# A minibinder for the Phytoplasma YlxR domain-containing protein

The binder covered a largely helical surface of the YlxR domain-containing protein from Phytoplasma, where hydrophobic side chains lay among lysines and glutamates.

Target sequence: MTVLRTCIVSKKIQDIKKMIRINSTKQGKVSVDFNLALQGRGAYLTLKPEYVILSQKKKLLDKKLKTQVPEEIYQILLKLIASKT

Starting binder, 94 residues: MSIEERGAMLLEEMFELAMEAAGTEDERELIELFREAMKKIDFKVQVGLARSFYESKREEAEGDPELARRYREFFREFERDLKELEELEREASQ

Folding the sequences together gives this model.
């Protein structure tokens, strides 16, 4: 079954398997949802370095998740991008 | 010269070429933010991000003839540097 969501940077609708989900809880805890299993507000983006940098600059994740996204999240995303073959 | 120093020189060339290709102030600002973010990251991560940036621009250029024109020199010149960066990274990982 294919689940489609909008990439917060490109605004294109894509399969969630091709994107990364960032989750926030009602308490404002932000984490990367690798297993697509967390309960909370979600935002999706395609893992491209310029998308990560732009999302941080424009606070796109902060606005969508309604909380401040810590620097650690962006570092995790950049490391994931760098590790792809 | 160390692997890290040689790698840093090649990465700076990437950023200079990208800045020359940039067509808007927003694009130039984004490239500068990327350059600053790269300075705080390990060399292996830097090489992976440089590869990803190159591939992302290549893909974007397939759908944008104006971007393809502006980035033509970047694609030609940095392709060689990227191959060297990847070789340096493999050497450093042993």
């Amino acid at each position: 079954m294919t689940v489609l969501r909008t990439c917060i940077v490109s605004k294109k609708i894509q399969d969630i398997k091709k994107m990364i989900r960032i989750n926030s809880t009602k308490q404002g805890k932000v984490s990367v949802d690798f297993n697509l299993a967390l309960q909370g507000r979600g935002a999706y983006l395609t893992l491209k370095p310029e998308y990560v940098i732009l999302s941080q600059k424009k606070k796109l994740l902060d606005k969508k998740l309604k909380t401040q996204v810590p620097e650690e999240i962006y570092q995790i995303l950049l490391k994931l991008i760098a590790s792809k073959t | 010269m160390s692997i890290e120093e040689r790698g840093a020189m090649l990465l700076e060339e990437m950023f200079e070429l990208a800045m020359e290709a940039a067509g808007t102030e927003d694009e130039r600002e984004l490239i500068e933010l990327f350059r600053e973010a790269m300075k705080k990251i390990d060399f292996k991560v830097q090489v992976g991000l440089a590869r990803s940036f190159y591939e992302s621009k290549r893909e974007e250029a397939e759908g944008d003839p104006e971007l393809a024109r502006r980035y033509r020199e970047f694609f030609r010149e940095f392709e060689r540097d990227l191959k060297e960066l990847e070789e340096l990274e493999r050497e450093a990982s042993q």

From the binder's second helix, L30, L33 and F34 covered a patch around target P49, I53 and L54. From its third helix, V45 and L49 covered target L78, I81 and A82. Salt bridges joined binder E29 to target K57 and binder E59 to target K48.

Binding was never measured; all structures and outcomes here were computed predictions. Each round made one change to the incumbent, the best design so far.

## Round 1: G48K

Binder G48, in the third helix, only grazed target A82. Lysine in its place was strongly disfavored by the calculation. No reliable pose emerged, so there were no contacts to explain the result, and glycine stayed.

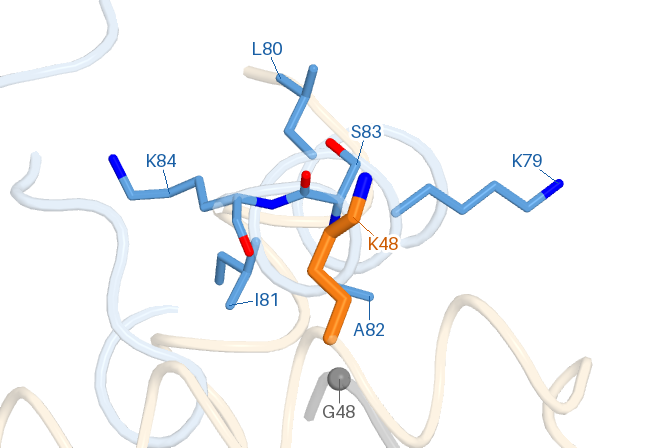
G48K overlaid on the earlier pose near target I81, A82 and S83, with the old residue gray, the new one orange and target residues blue. Only one of the repeated predictions is pictured each time, with dashes for its possible hydrogen bonds; a bond that most other predictions lack is treated as absent in the text.

## Round 2: L33M

Binder L33, in the second helix, rested against target I53 and K57. The methionine variant came out ahead in the prediction and became the incumbent. M33 kept both partners, so its flexible, unbranched chain may simply have fitted better against the isoleucine and the lysine's hydrocarbon stem.

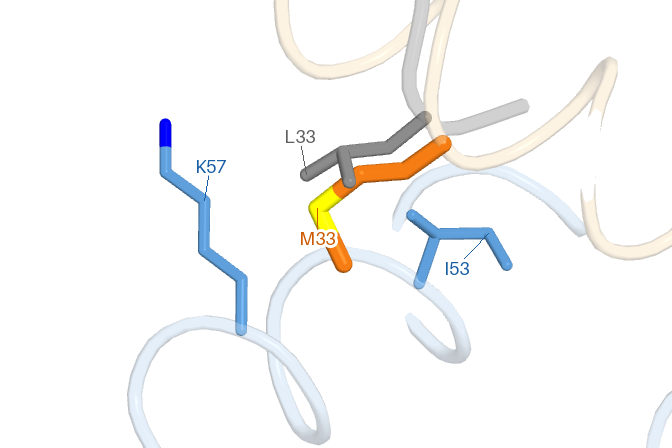
L33M beside target I53 and K57.

## Round 3: F34L

Next along the helix, binder F34 lay against target P49 and I53. Leucine was predicted to be harmless but no improvement, and F34 stayed. L34 reached the same pair, suggesting that hydrophobic contact mattered more than an aromatic ring.

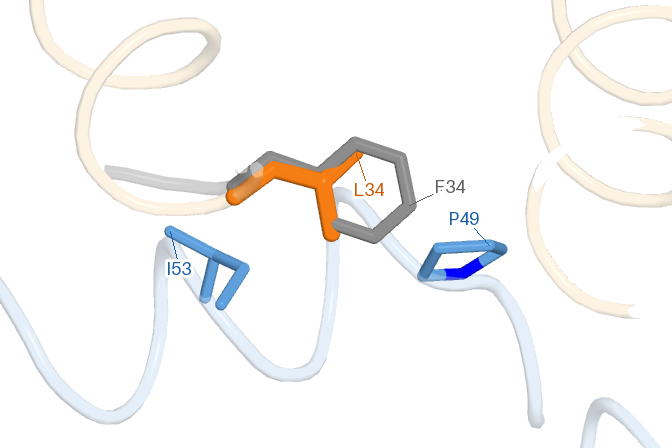
F34L with target P49 and I53.

## Round 4: S56K

Binder S56, in the third helix, formed a hydrogen bond with target E50. Lysine was predicted to impair binding severely and was rejected. The variant could not be placed with confidence. Although lysine can pair with glutamate, it may have been too long here, or been repelled by target K48.

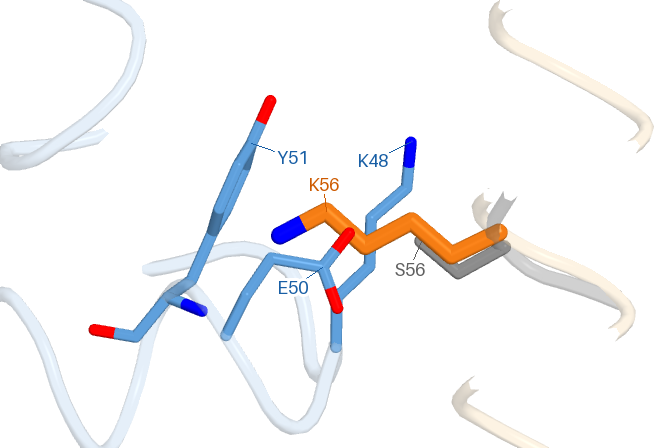
S56K overlaid on the earlier pose, near target K48, E50 and Y51.

## Round 5: F34N

Asparagine replaced the binder ring that contacted target P49 and I53. This change was computed to be highly unfavorable and was dropped. Its pose was uncertain, but the contrast with leucine suggested that a small polar amide was poor cover for these nonpolar residues.

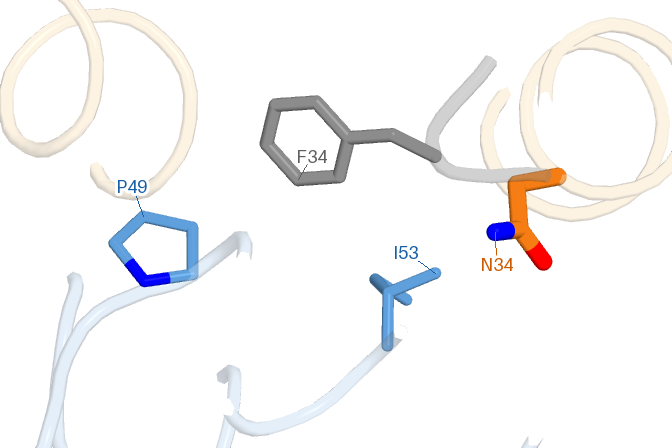
F34N superimposed on the earlier pose, beside target P49 and I53.

## Round 6: S52L

Binder S52, in the third helix, sat against target P49. The leucine variant came out far behind in the prediction, so serine remained. L52 touched target I81 and T85 as well as P49. More contact need not mean a better fit: the larger side chain may have crowded a closely packed spot.

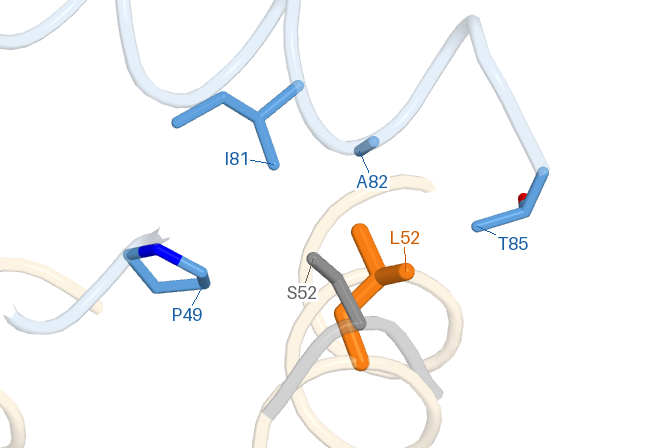
S52L among target P49, I81, A82 and T85.

## Round 7: M33W

Binder M33 lay against target I53 and K57. The calculation heavily disfavored tryptophan there, and methionine was kept. No dependable arrangement was found, perhaps because the rigid double ring could not settle where a slender chain had.

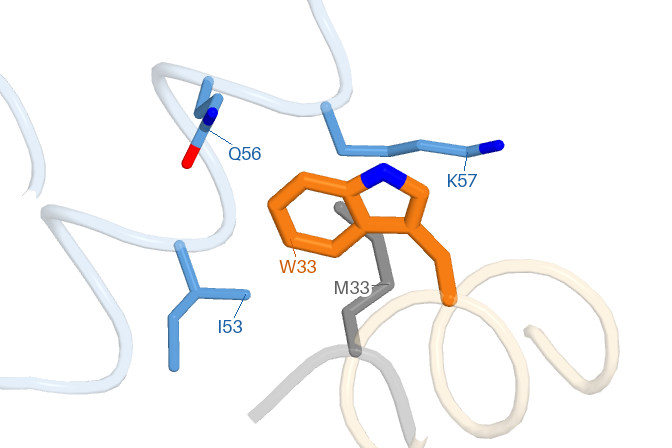
M33W with target I53, Q56 and K57.

## Round 8: A37P

Binder A37, within the second helix, brushed target I53 and L78. Proline was predicted to be very harmful and was discarded. The complex was left in doubt. Proline lacks the backbone NH needed for helical hydrogen bonding, so it probably distorted the helix carrying binder M33 and F34.

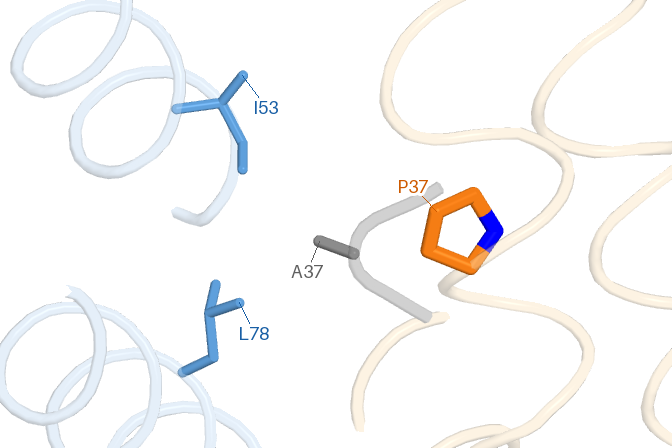
A37P overlaid on the earlier pose, near target I53 and L78.

## Round 9: R51Y

Binder R51, in the third helix, leaned on target T85. With tyrosine, the design fell far behind in the prediction, and arginine stayed. There was no trustworthy pose to show whether the lost charge or the stiff ring was responsible.

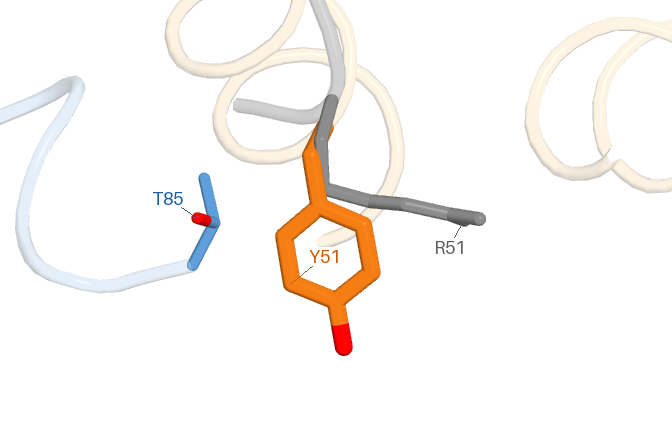
R51Y beside target T85.

## Round 10: I41M

Binder I41, in the loop between the second and third helices, had no consistent contact with the target. Methionine was predicted to improve binding, giving a new incumbent with both L33M and I41M. M41 lay against target Q75, L78 and K79, while binder L30 gained contact with target K57. The longer side chain apparently reached a surface that isoleucine could not, extending the covered area around target L78.

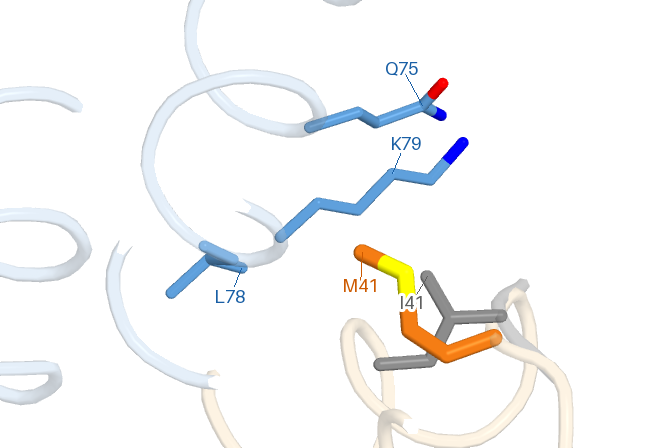
I41M with target Q75, L78 and K79.

## Round 11: K40H

Binder K40, at the end of the second helix, formed a salt bridge with target E71. Histidine came out about level in the prediction and was not adopted. H40 found no lasting partner, and binder M41 lost its contacts with target Q75 and K79. The salt bridge thus seemed dispensable, as ion pairs exposed to water often are.

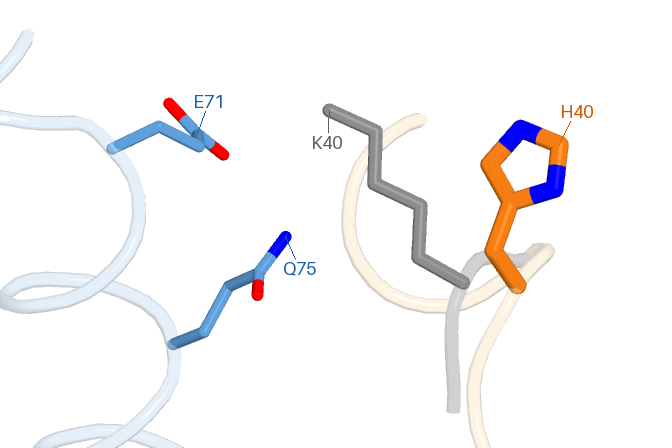
K40H near target E71 and Q75.

## Round 12: L49R

Binder L49, in the third helix, nestled among target L78, I81 and A82. Arginine was computed to be very unfavorable and was set aside. The binder had no well-defined placement, plausibly because a long, charged side chain was costly to bury in this nonpolar patch.

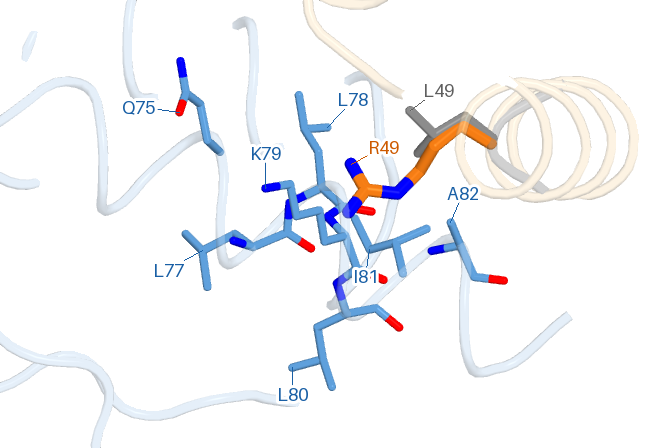
L49R superimposed on the earlier pose, facing target L78, I81 and A82.

## Round 13: L49W

Tryptophan next replaced the same leucine against target L78, I81 and A82. It was predicted to impair binding greatly, and leucine stayed. The pose was unreliable. Since tryptophan is largely hydrophobic, the result suggested that size and shape also mattered here.

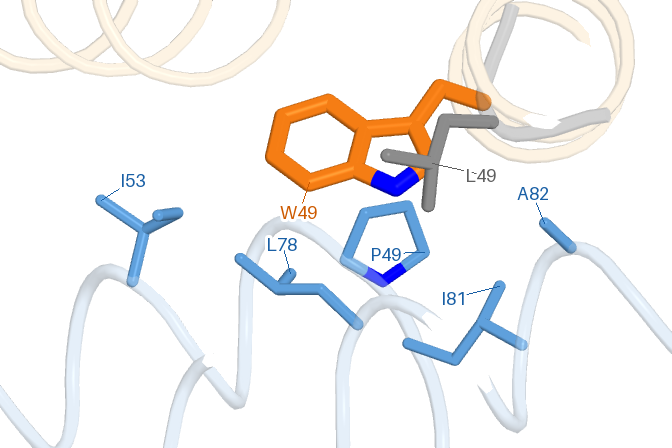
L49W among target P49, I53, L78, I81 and A82.

## Round 14: G48A

In this incumbent, binder G48 made a backbone hydrogen bond to target T85. Alanine was computed to be roughly neutral and was not carried forward. A48 touched target A82 and T85, and binder L30 picked up contact with target I53. There appeared to be room for a methyl group, though little to gain from it.

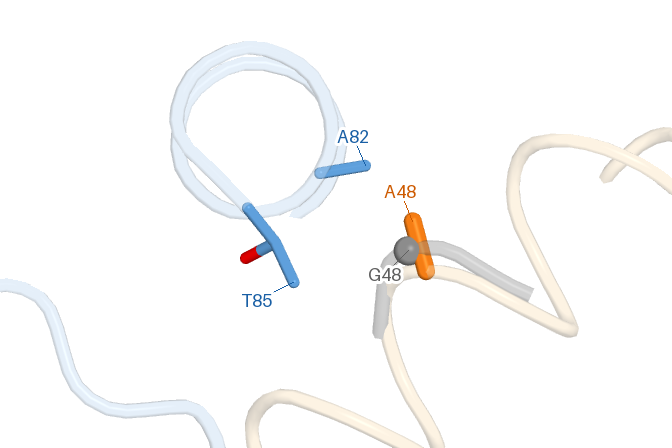
G48A beside target A82 and T85.

## Round 15: M33L

Binder M33, still against target I53 and K57, was returned to the original leucine. The reversal was strongly disfavored by the calculation, so M33 remained. No convincing pose emerged, even though leucine had contacted both residues in the starting design. The direction agreed with round 2, but the contacts did not explain the larger effect in a binder carrying M41.

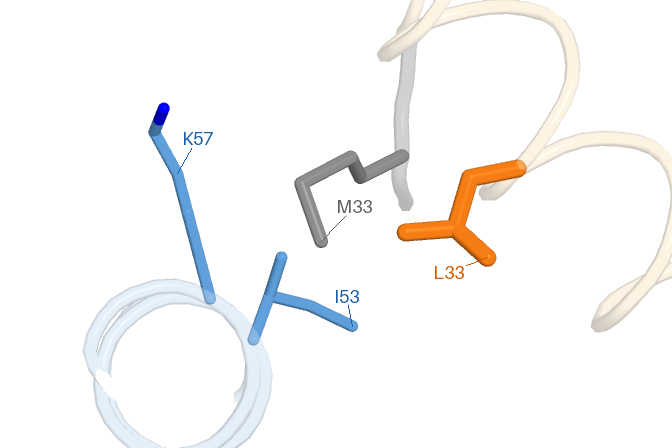
M33L overlaid on the earlier pose, with target I53 and K57.

## Round 16: L49E

Glutamate took the place of binder L49 opposite target L78, I81 and A82. It was predicted to be severely harmful and was rejected. The binder's position became uncertain. Glutamate is near leucine in size, so the likely problem was stripping water from a carboxylate without giving it a polar partner.

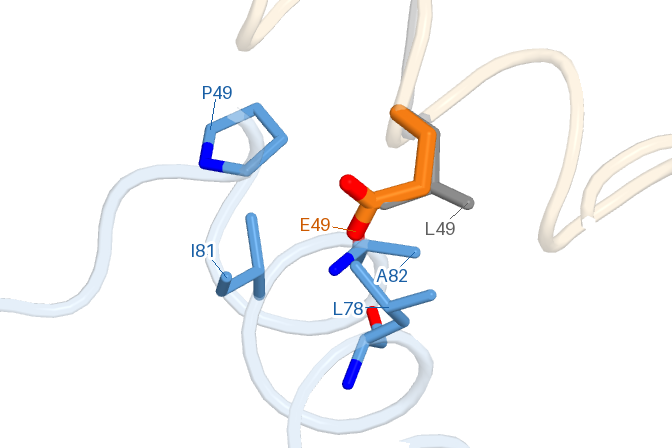
L49E superimposed on the earlier pose, near target P49, L78, I81 and A82.

## Round 17: G48K

Lysine again replaced binder G48, which now had its backbone hydrogen bond to target T85. This time the variant came out far ahead in the prediction and became the incumbent. Binder K48 lay along target A82 and T85 and formed a hydrogen bond with the T85 backbone. Elsewhere, binder D26 gained a salt bridge with target K57, and binder L30 traded contact with target K57 for E50 and I53.

Only L33M and I41M distinguished this variant from that of round 1. One or both may have settled the binder so that lysine could use its stem for packing while making a polar contact. The predicted value of a change therefore depended on the rest of the sequence.

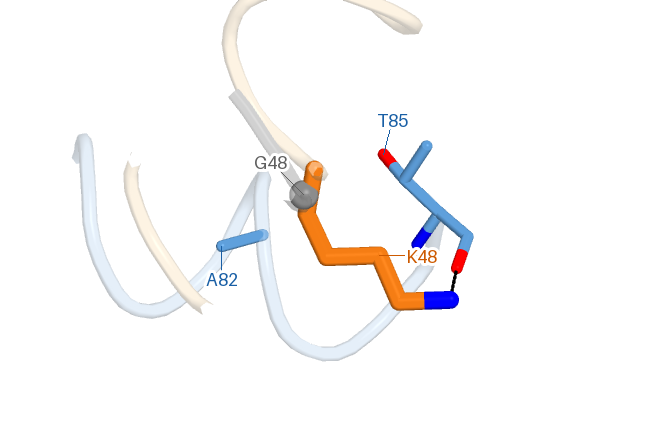
G48K beside target A82 and T85.

## What the predictions favored

The best design carried L33M, I41M and G48K. It came out far ahead of the start in the prediction, with a confidently modelled interface.

Final binder: MSIEERGAMLLEEMFELAMEAAGTEDERELIEMFREAMKKMDFKVQVKLARSFYESKREEAEGDPELARRYREFFREFERDLKELEELEREASQ

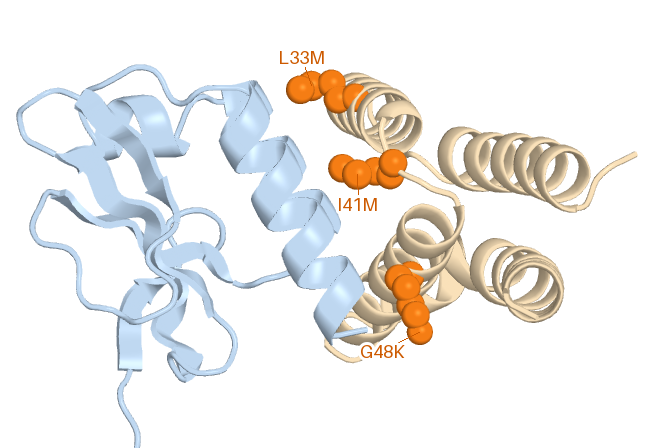
The final complex, with the target pale blue, the binder pale orange and the side chains changed by L33M, I41M and G48K as orange spheres.

The predictions favored closely fitted hydrophobic side chains at the center of the interface: binder L49 against target L78, I81 and A82, flexible M33 against target I53 and K57, and phenylalanine or leucine at binder position 34 against target P49 and I53. Longer reach was favored at two further sites, with binder M41 on target Q75, L78 and K79 and, in the design carrying both methionines, binder K48 on target A82 and T85.

Around these, the calculation preferred small serines at binder positions 52 and 56 to the larger residues tried, and arginine to tyrosine at 51. Binder D26, E29 and E59 paired with target lysines, although their importance was never tested, while the salt bridge from binder K40 appeared optional. By these predictions, the things to avoid in the binder were charge at position 49, a polar amide at 34, tryptophan at 33 or 49, a return to leucine at 33, and proline within the second helix at 37.